# Designing a minibinder against a transcriptional regulator

The target was a transcriptional regulator, possibly a single domain of it: MQYSHSDAELIKQPIGYWSWAAYKAVVTRTRTALAGIGTTQPQWWVLAQVARAESAKTREEVSRLLRNYLDTGPEAMEAEIDATITQGWITKDAEGRLGLTPEGRAFYDKAAALQDELWAERHAGISDEEYLTTLKVLQRFIHNTGGRAWHH

The starting minibinder was: QSFFFNEEAFKGKSFEEMTEIQIEMEEKLIEELEKLKKEVKEKGDKRKEYQTEMELKEAKQDAELLKMFLEEYRSR

Predicted starting complex, target first:
């Protein structure tokens, strides 16, 4: 692997740029991969919330949880939930609780496997020690600037 | 626009040159998305309206962040 600049130049560059660039690369790759199997990041999160629930959640509960996670307006979130229902992945019972159809379960499993593949892909050539060090350095930057891991 | 797909386009460029090109690309994307937003709104495609709004918001945020990073670099 060739780096963008020499060590002498890299040490002068802002951490904000490279942390943002890494975030964008991962998000872009994930969005593109999900689109390639016919879904979106918000739809994936809807499926995961429904699939992983120990007890069925209402549509309103799912919507509220995801709005706290996404920087997305209420109308936009409702549209993504509607899309999962229209696609035949999710049903709503008489009490308003969401569940996966057999097709939804199959699709969730496919998307989950894709996520595992993407994780392995982006960790290629990166040791656990390097990864752990990187995450800890980022947390130290957040601490030193008075930030939080969550912004919203 | 191939933002981050083409390392070849940035090969040999300083951090400042690379970042300036990226800002220009984001600003062009914003202009294109503003035009698309008007067209999609006129057609009434609600799903496409949402997608376009999210892309526009993201492009504006990216342009602003790139400018902040470039200014930080120049001030050192």
């Amino acid at each position: 692997m060739q780096y963008s600049h020499s060590d002498a130049e890299l040490i002068k560059q802002p951490i904000g740029y490279w942390s943002w660039a890494a975030y964008k690369a991962v998000v872009t790759r994930t969005r593109t991969a999900l689109a390639g199997i016919g879904t979106t990041q918000p739809q994936w999160w809807v499926l995961a919330q429904v699939a992983r629930a120990e007890s069925a959640k209402t549509r309103e509960e799912v919507s509220r949880l995801l709005r706290n996670y996404l920087d997305t307006g209420p109308e936009a979130m409702e549209a993504e939930i509607d899309a999962t229902i229209t696609q035949g992945w999710i049903t709503k019972d008489a009490e308003g609780r969401l569940g996966l159809t057999p097709e939804g379960r199959a699709f969730y499993d496919k998307a989950a496997a894709l996520q595992d593949e993407l994780w392995a892909e982006r960790h290629a050539g990166i040791s656990d020690e390097e990864y752990l060090t990187t995450l800890k350095v980022l947390q130290r930057f957040i601490h030193n600037t008075g930030g939080r891991a969550w912004h919203h | 626009q191939s933002f981050f797909f083409n390392e070849e386009a940035f090969k040999g460029k300083s951090f400042e040159e690379m970042t300036e090109i990226q800002i220009e690309m984001e600003e062009k994307l914003i202009e294109e998305l503003e035009k698309l937003k008007k067209e999609v709104k006129e057609k009434g495609d609600k799903r496409k309206e949402y997608q376009t709004e999210m892309e526009l918001k993201e492009a504006k945020q990216d342009a602003e962040l790139l400018k902040m990073f470039l200014e930080e670099y120049r001030s050192r």

Every structure and binding outcome below was predicted by computation, and none was measured in an experiment.

## The binder's opening loop and the target's W20 region

The first candidate carried F3L, and its predicted binding was on par with that of the template, the best design so far and at this point the starting sequence. Position 3 lay in the binder's opening loop, where neither the aromatic ring nor the smaller leucine made lasting contact with the target. The template kept F3.

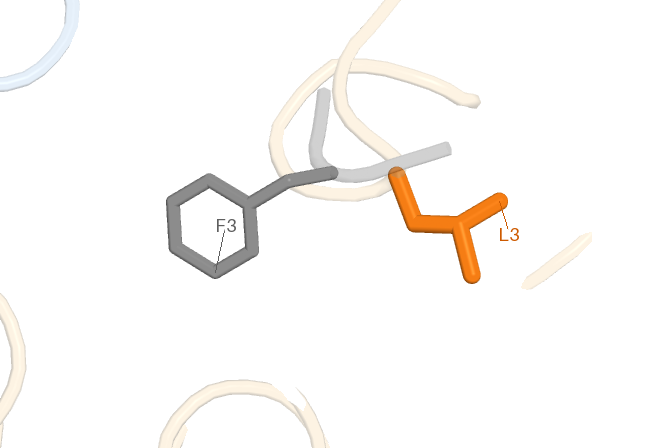
F3L, with the old binder laid onto the new pose and no target residue close enough to draw; close-ups show the old side chain in gray, the new one in orange and target residues in blue. Each close-up shows one of several predicted models, with close polar atoms joined by dashes; a bond that most other predictions lack is treated as absent in the text.

Carrying T19Y, R47T and F69Q, the modelled complex appeared less stable than the template. In the binder, T19 of helix 1 had only grazed target Y17, and R47 of helix 2 had only grazed target Q43. F69, also in helix 2, had packed against target G16, Y17 and W20. Trading that ring for a polar amide plausibly cost hydrophobic packing, but the candidate could not be placed reliably and no mutation could be singled out. All three were dropped.

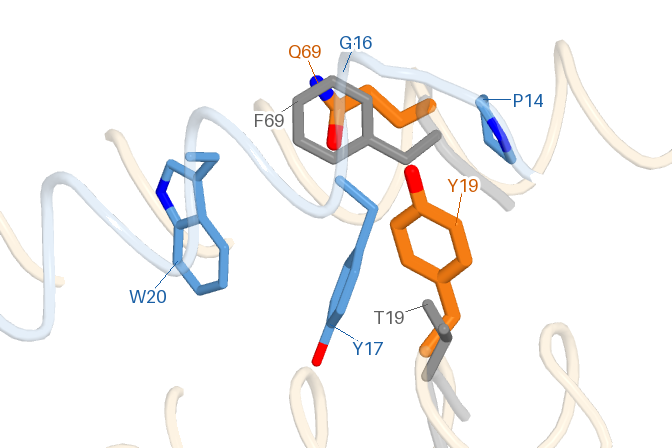
F69Q and T19Y, with target P14, G16, Y17 and W20.

E58Y with L65G, both in helix 2, was a predicted setback. Binder E58 had formed salt bridges with target K24 and R31, while L65 had brushed W20. Tyrosine lacks the charge for those bridges, and glycine tends to destabilize a helix. Either could have mattered, and the candidate's pose was too uncertain to show new contacts. The template stood.

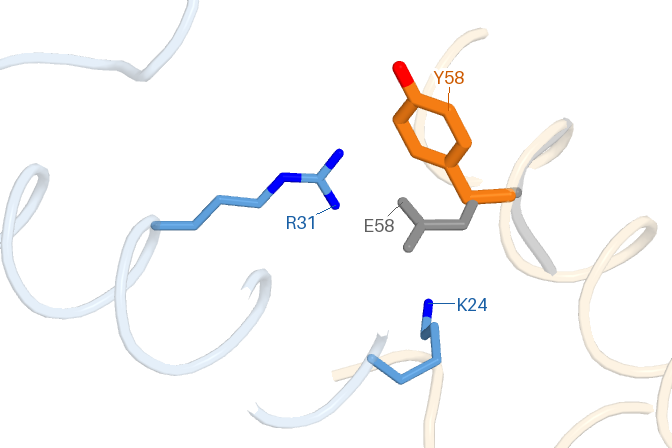
E58Y beside target K24 and R31, with the variant laid onto the earlier design's pose.

The candidate with E27K and Q51E was predicted to bind as tightly as the template. These mutations reversed a charge on helix 1 and added one on helix 2, but neither position engaged the target before or after. They were not carried forward.

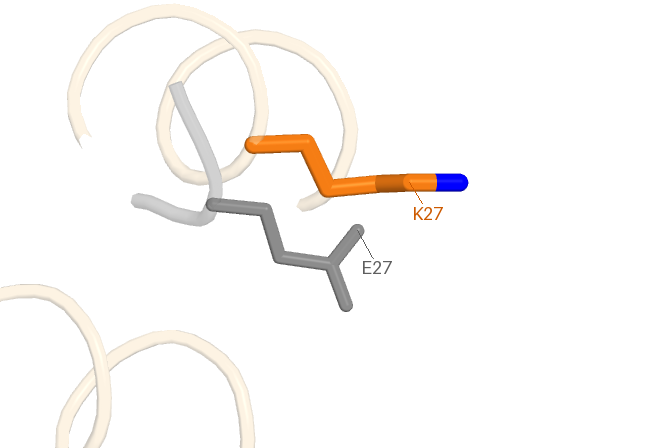
E27K, with no target residue near enough to be drawn.

## The target's P14 loop

Predicted binding after E72Q matched that of the template. Near the end of helix 2, the binder's glutamate had rested against target P14, and the glutamine touched it only lightly. Proline offers no charge to pair with, which may explain why removing the acid mattered little. E72 stayed.

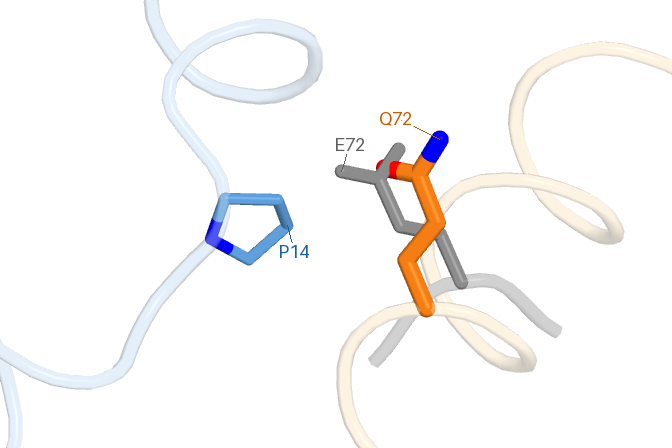
E72Q next to target P14.

With F4K and F15N, the modelled complex looked far less stable than the template. From the opening loop, binder F4 had lain against target W20, A21 and K24. F15, in helix 1, had packed on target Q13, P14 and Y17 and made a backbone hydrogen bond to H5. No dependable pose emerged. Replacing both rings with polar side chains probably removed much of the buried hydrophobic surface, though the share of each was unknown. Both phenylalanines were retained.

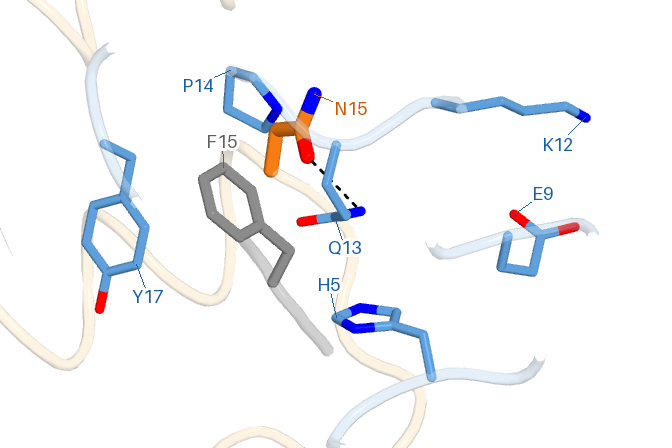
F15N, with target H5, E9, K12, Q13, P14 and Y17.

## Helix 2 and the target's charged patches

R47Y was a predicted improvement. Where the binder's arginine had merely skimmed target Q43, the tyrosine hydrogen-bonded to Q43 and E80 and packed against A79 and E80. Far along the chain, binder F5 also gained contact with target A21. Tyrosine likely suited this site because its rigid ring could cover a small nonpolar side chain while its hydroxyl reached polar partners. This candidate became the template.

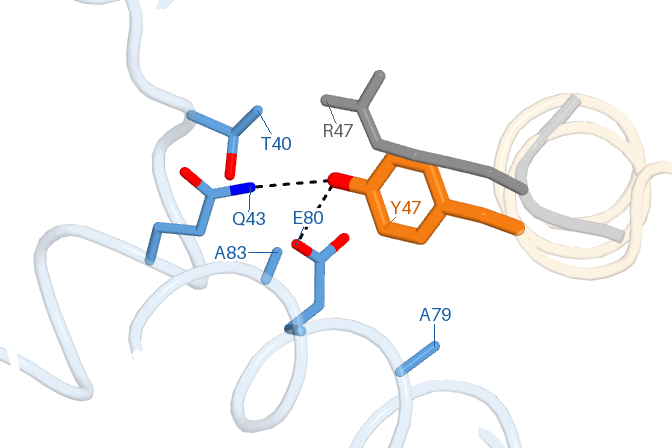
R47Y among target T40, Q43, A79, E80 and A83.

The candidate combining T19V and Y47R was expected to bind less tightly than the new template. Binder V19 packed on target Y17, which threonine had hardly reached, and binder R76 gained contact with target K12. However, the restored arginine made only glancing contact with target Q43, E80 and A83, and binder F5 lost its packing on target K24. Given the previous candidate, losing the tyrosine was the likely cause: an opposite charge near E80 seemed a poor substitute for a fitted ring. The template kept T19 and Y47.

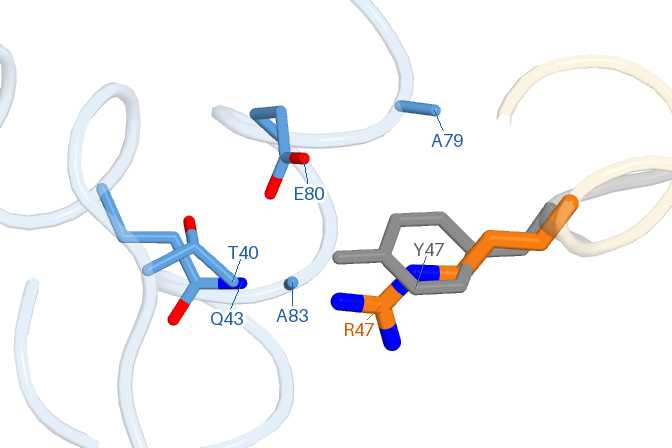
Y47R among target T40, Q43, A79, E80 and A83.

Computed binding after S14N, E58D and D62T was far worse than that of the template. Binder S14, in the loop before helix 1, had lain at the fringe of target H5. E58 had bridged to target K24 and R31, and D62 had hydrogen-bonded to W20, formed a salt bridge with K24 and packed on both. Aspartate keeps the charge at 58 with less reach, and threonine removes it at 62. Disrupting this acidic pair was a reasonable explanation, although the pose was unresolved and no mutation was isolated. None was kept.

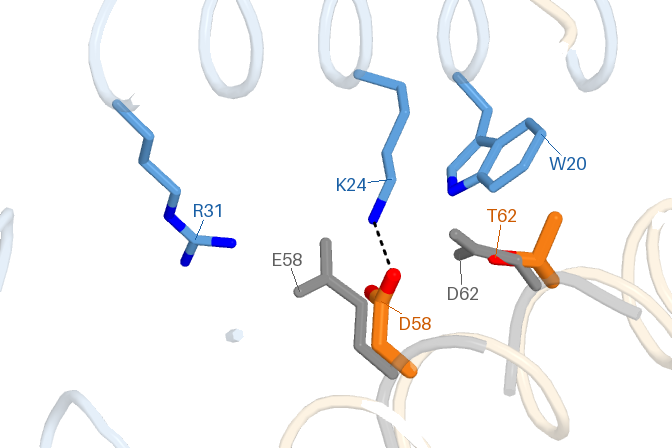
D62T and E58D, with target W20, K24 and R31.

## The rim of the interface and target Y17

Carrying N6D and E26A, the modelled complex appeared more stable than the template. Neither binder position, 6 in the opening loop or 26 in helix 1, held a steady contact with the target in either form, so contacts did not explain the gain. Alanine favors helices and might have steadied the fold, but the mutations were not tested separately. Both entered the template.

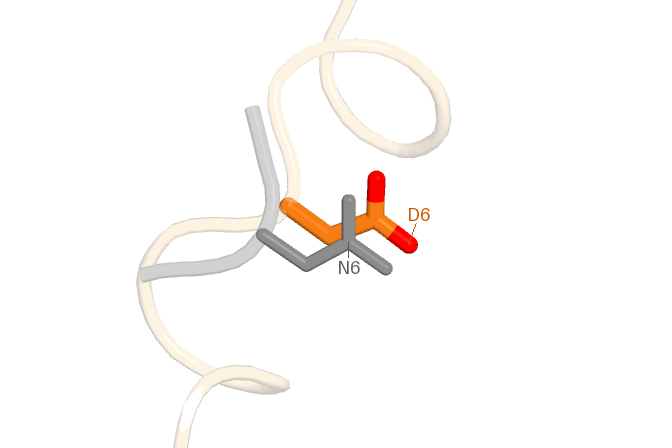
N6D, with no target residue close enough to show.

F3N, I21L and M54E together amounted to a neutral change in predicted binding. These binder positions, in the opening loop, helix 1 and helix 2 respectively, stayed out of regular contact with the target. That may be why even swapping two hydrophobic side chains for polar ones was tolerated. The template was unchanged.

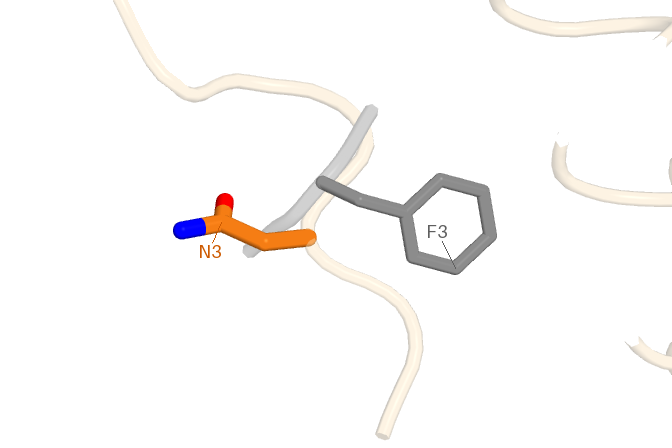
F3N, with no target residue within drawing distance.

The T19V candidate was predicted to bind about as tightly as the template. Valine has threonine's branched shape with a methyl in place of the hydroxyl, and it turned a light touch on target Y17 into packing. That suited an aromatic neighbor, yet gave no clear advantage alone, and T19 remained.

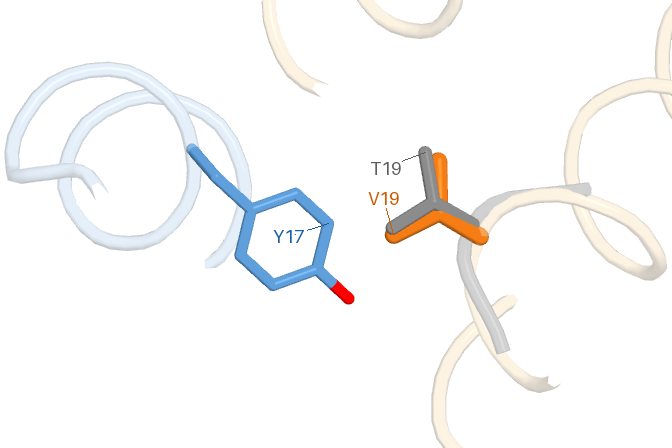
T19V beside target Y17.

After I21L alone, predicted binding was level with that of the template. Neither isomer at this helix 1 position engaged the target. Elsewhere, binder Y50 lost its hydrogen bond and packing with target E80 at no evident cost, suggesting that this contact was dispensable here. The template kept I21.

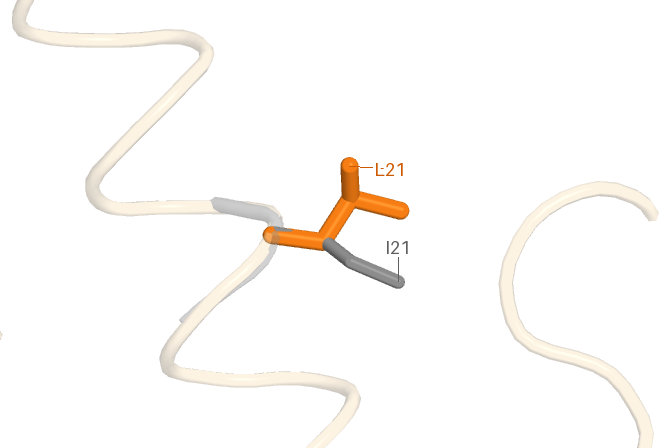
I21L, with no target residue close enough to appear.

With I21L and K43A, the complex appeared as stable as the template in the model. Both sites lay in binder helix 1, and neither had a steady partner on the target before or after, so shortening the lysine broke no interface contact. Neither mutation was adopted.

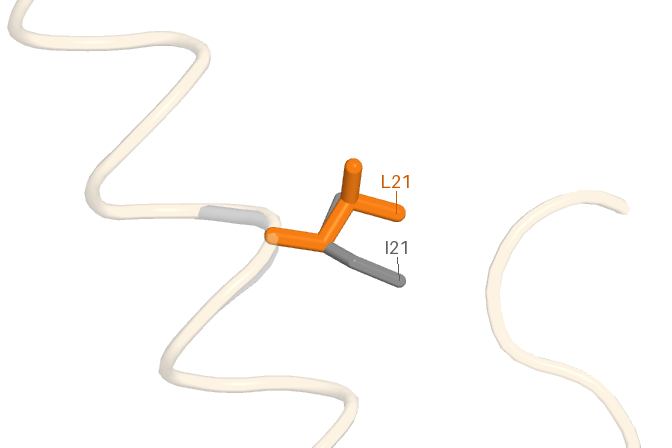
I21L from the pair with K43A, with no target residue in drawing range.

The combination of F3N, T19V and E32K was a predicted improvement. Binder V19 again packed on target Y17, while loop position 3 and helix 1 position 32 remained out of steady contact. T19V had been neutral alone, F3N had appeared in a neutral combination, and E32K was never tried separately. The contacts therefore left the gain unexplained, and the credit belonged to the set. All three joined the template.

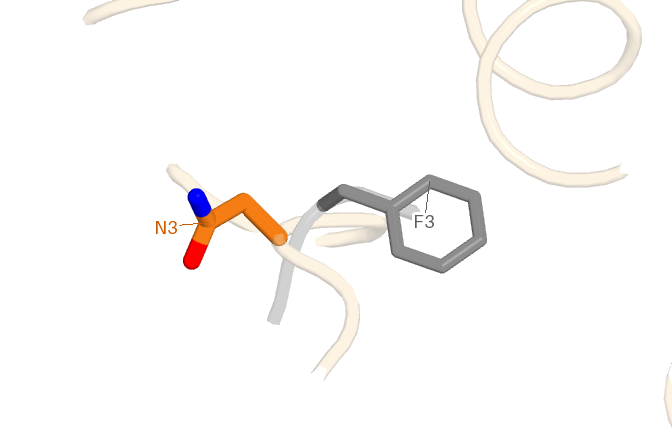
F3N from the combination with T19V and E32K, with no target residue near enough to draw.

## The aromatic surface and the flanks of helix 2

The candidate with F15N, V19L and Q22Y, all in helix 1, was predicted to bind far less tightly than the template. Binder N15 hydrogen-bonded to target Q13 but gave up the phenylalanine's packing on Q13, P14 and Y17 and its backbone bond to H5. L19 still packed on Y17, whereas Y22 scarcely met that ring, which Q22 had both packed against and hydrogen-bonded. Binder F5 also lost its hold on target W20, A21 and K24. Both candidates containing F15N had now fared far worse, which implicated the lost ring without isolating it. The template stood.

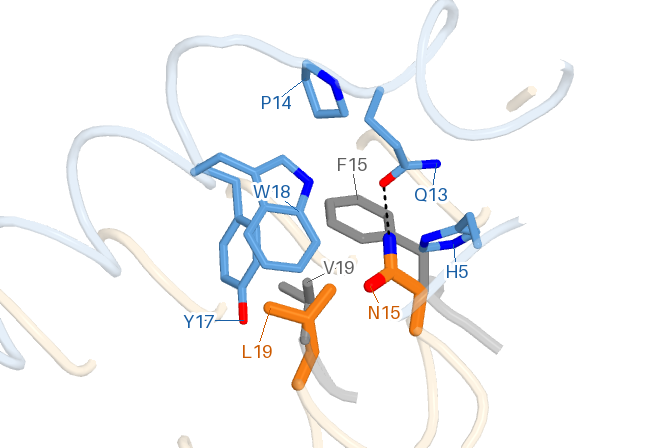
F15N and V19L, with target H5, Q13, P14, Y17 and W18.

Predicted binding after L66E was much worse than that of the template. From helix 2, the binder's leucine had packed on target Y17 and W20, but the glutamate retained only W20. Binder L65 gained packing on W20, while F5 again lost W20, A21 and K24. This single mutation pinned the loss on position 66. A carboxylate is costly to bury against aromatic rings, and it probably unsettled the surrounding interface too. L66 was kept.

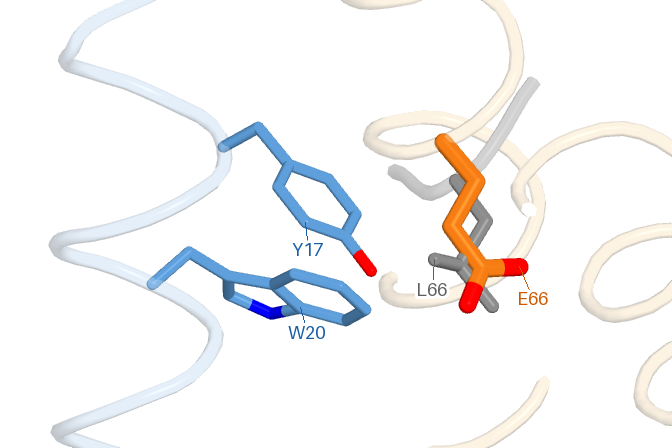
L66E next to target Y17 and W20.

Carrying S75N, the modelled complex seemed as stable as the template. At the tip of binder helix 2, one small polar residue replaced another, and neither made sustained contact with the target. S75 stayed.

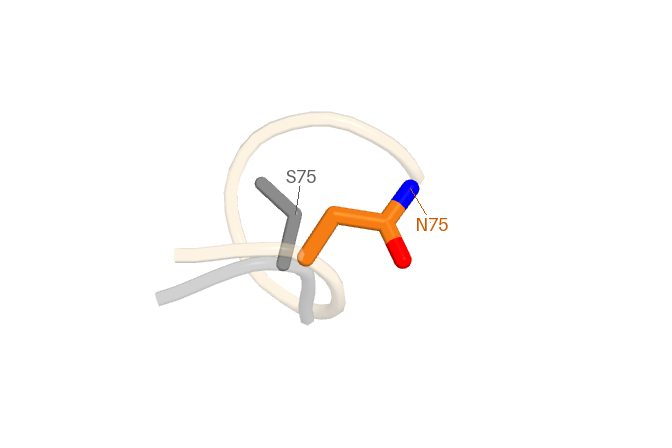
S75N, with no target residue close enough to be shown.

E53Q was a neutral change in predicted binding. It removed a negative charge from binder helix 2, but neither the acid nor the amide had a regular partner on the target. The template kept E53.

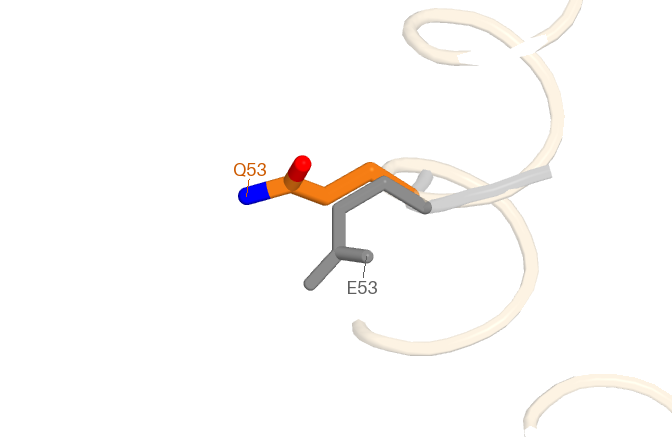
E53Q, with no target residue near enough to include.

## The interface as a whole

The best design carried F3N, N6D, T19V, E26A, E32K and R47Y. It had a confidently modelled interface and was predicted to bind far better than the starting design.

Its sequence was: QSNFFDEEAFKGKSFEEMVEIQIEMAEKLIEKLEKLKKEVKEKGDKYKEYQTEMELKEAKQDAELLKMFLEEYRSR

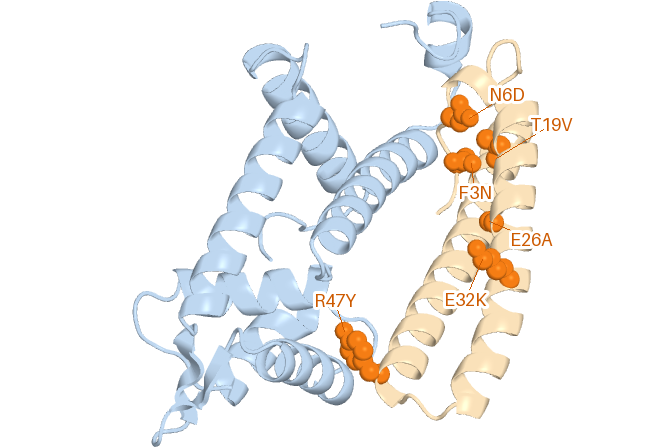
The whole final complex, with the target in pale blue, the binder in pale orange and side chains that differ from the start as orange spheres.

The predictions favored hydrophobic cover for the target's surface around Y17 and W20. Binder F4 and F5 lay on W20 and K24, F15 on Q13, P14 and Y17, M18 and V19 on Y17, and L66 and F69 on both aromatic rings. Binder Q22 added a hydrogen bond to Y17, and Y73 packed along target K12 to P14. Of these binder positions, 66 gave the clearest evidence for a nonpolar side chain, since the cases for 4, 15 and 69 rested on combined mutations.

Beside that surface, the predictions favored keeping binder E58, an acid long enough to reach target K24 and R31, and D62, an acid paired with K24 and W20. At position 47 they preferred tyrosine to arginine, supplying a ring against target A79 and E80 and hydrogen bonds to Q43 and E80. Positions without steady contact were generally tolerant and sometimes accompanied unexplained gains. The changes to avoid, by these predictions, were burying a charge at 66, replacing the contacting phenylalanines with polar residues, and shortening or neutralizing the acids facing the target's basic patch.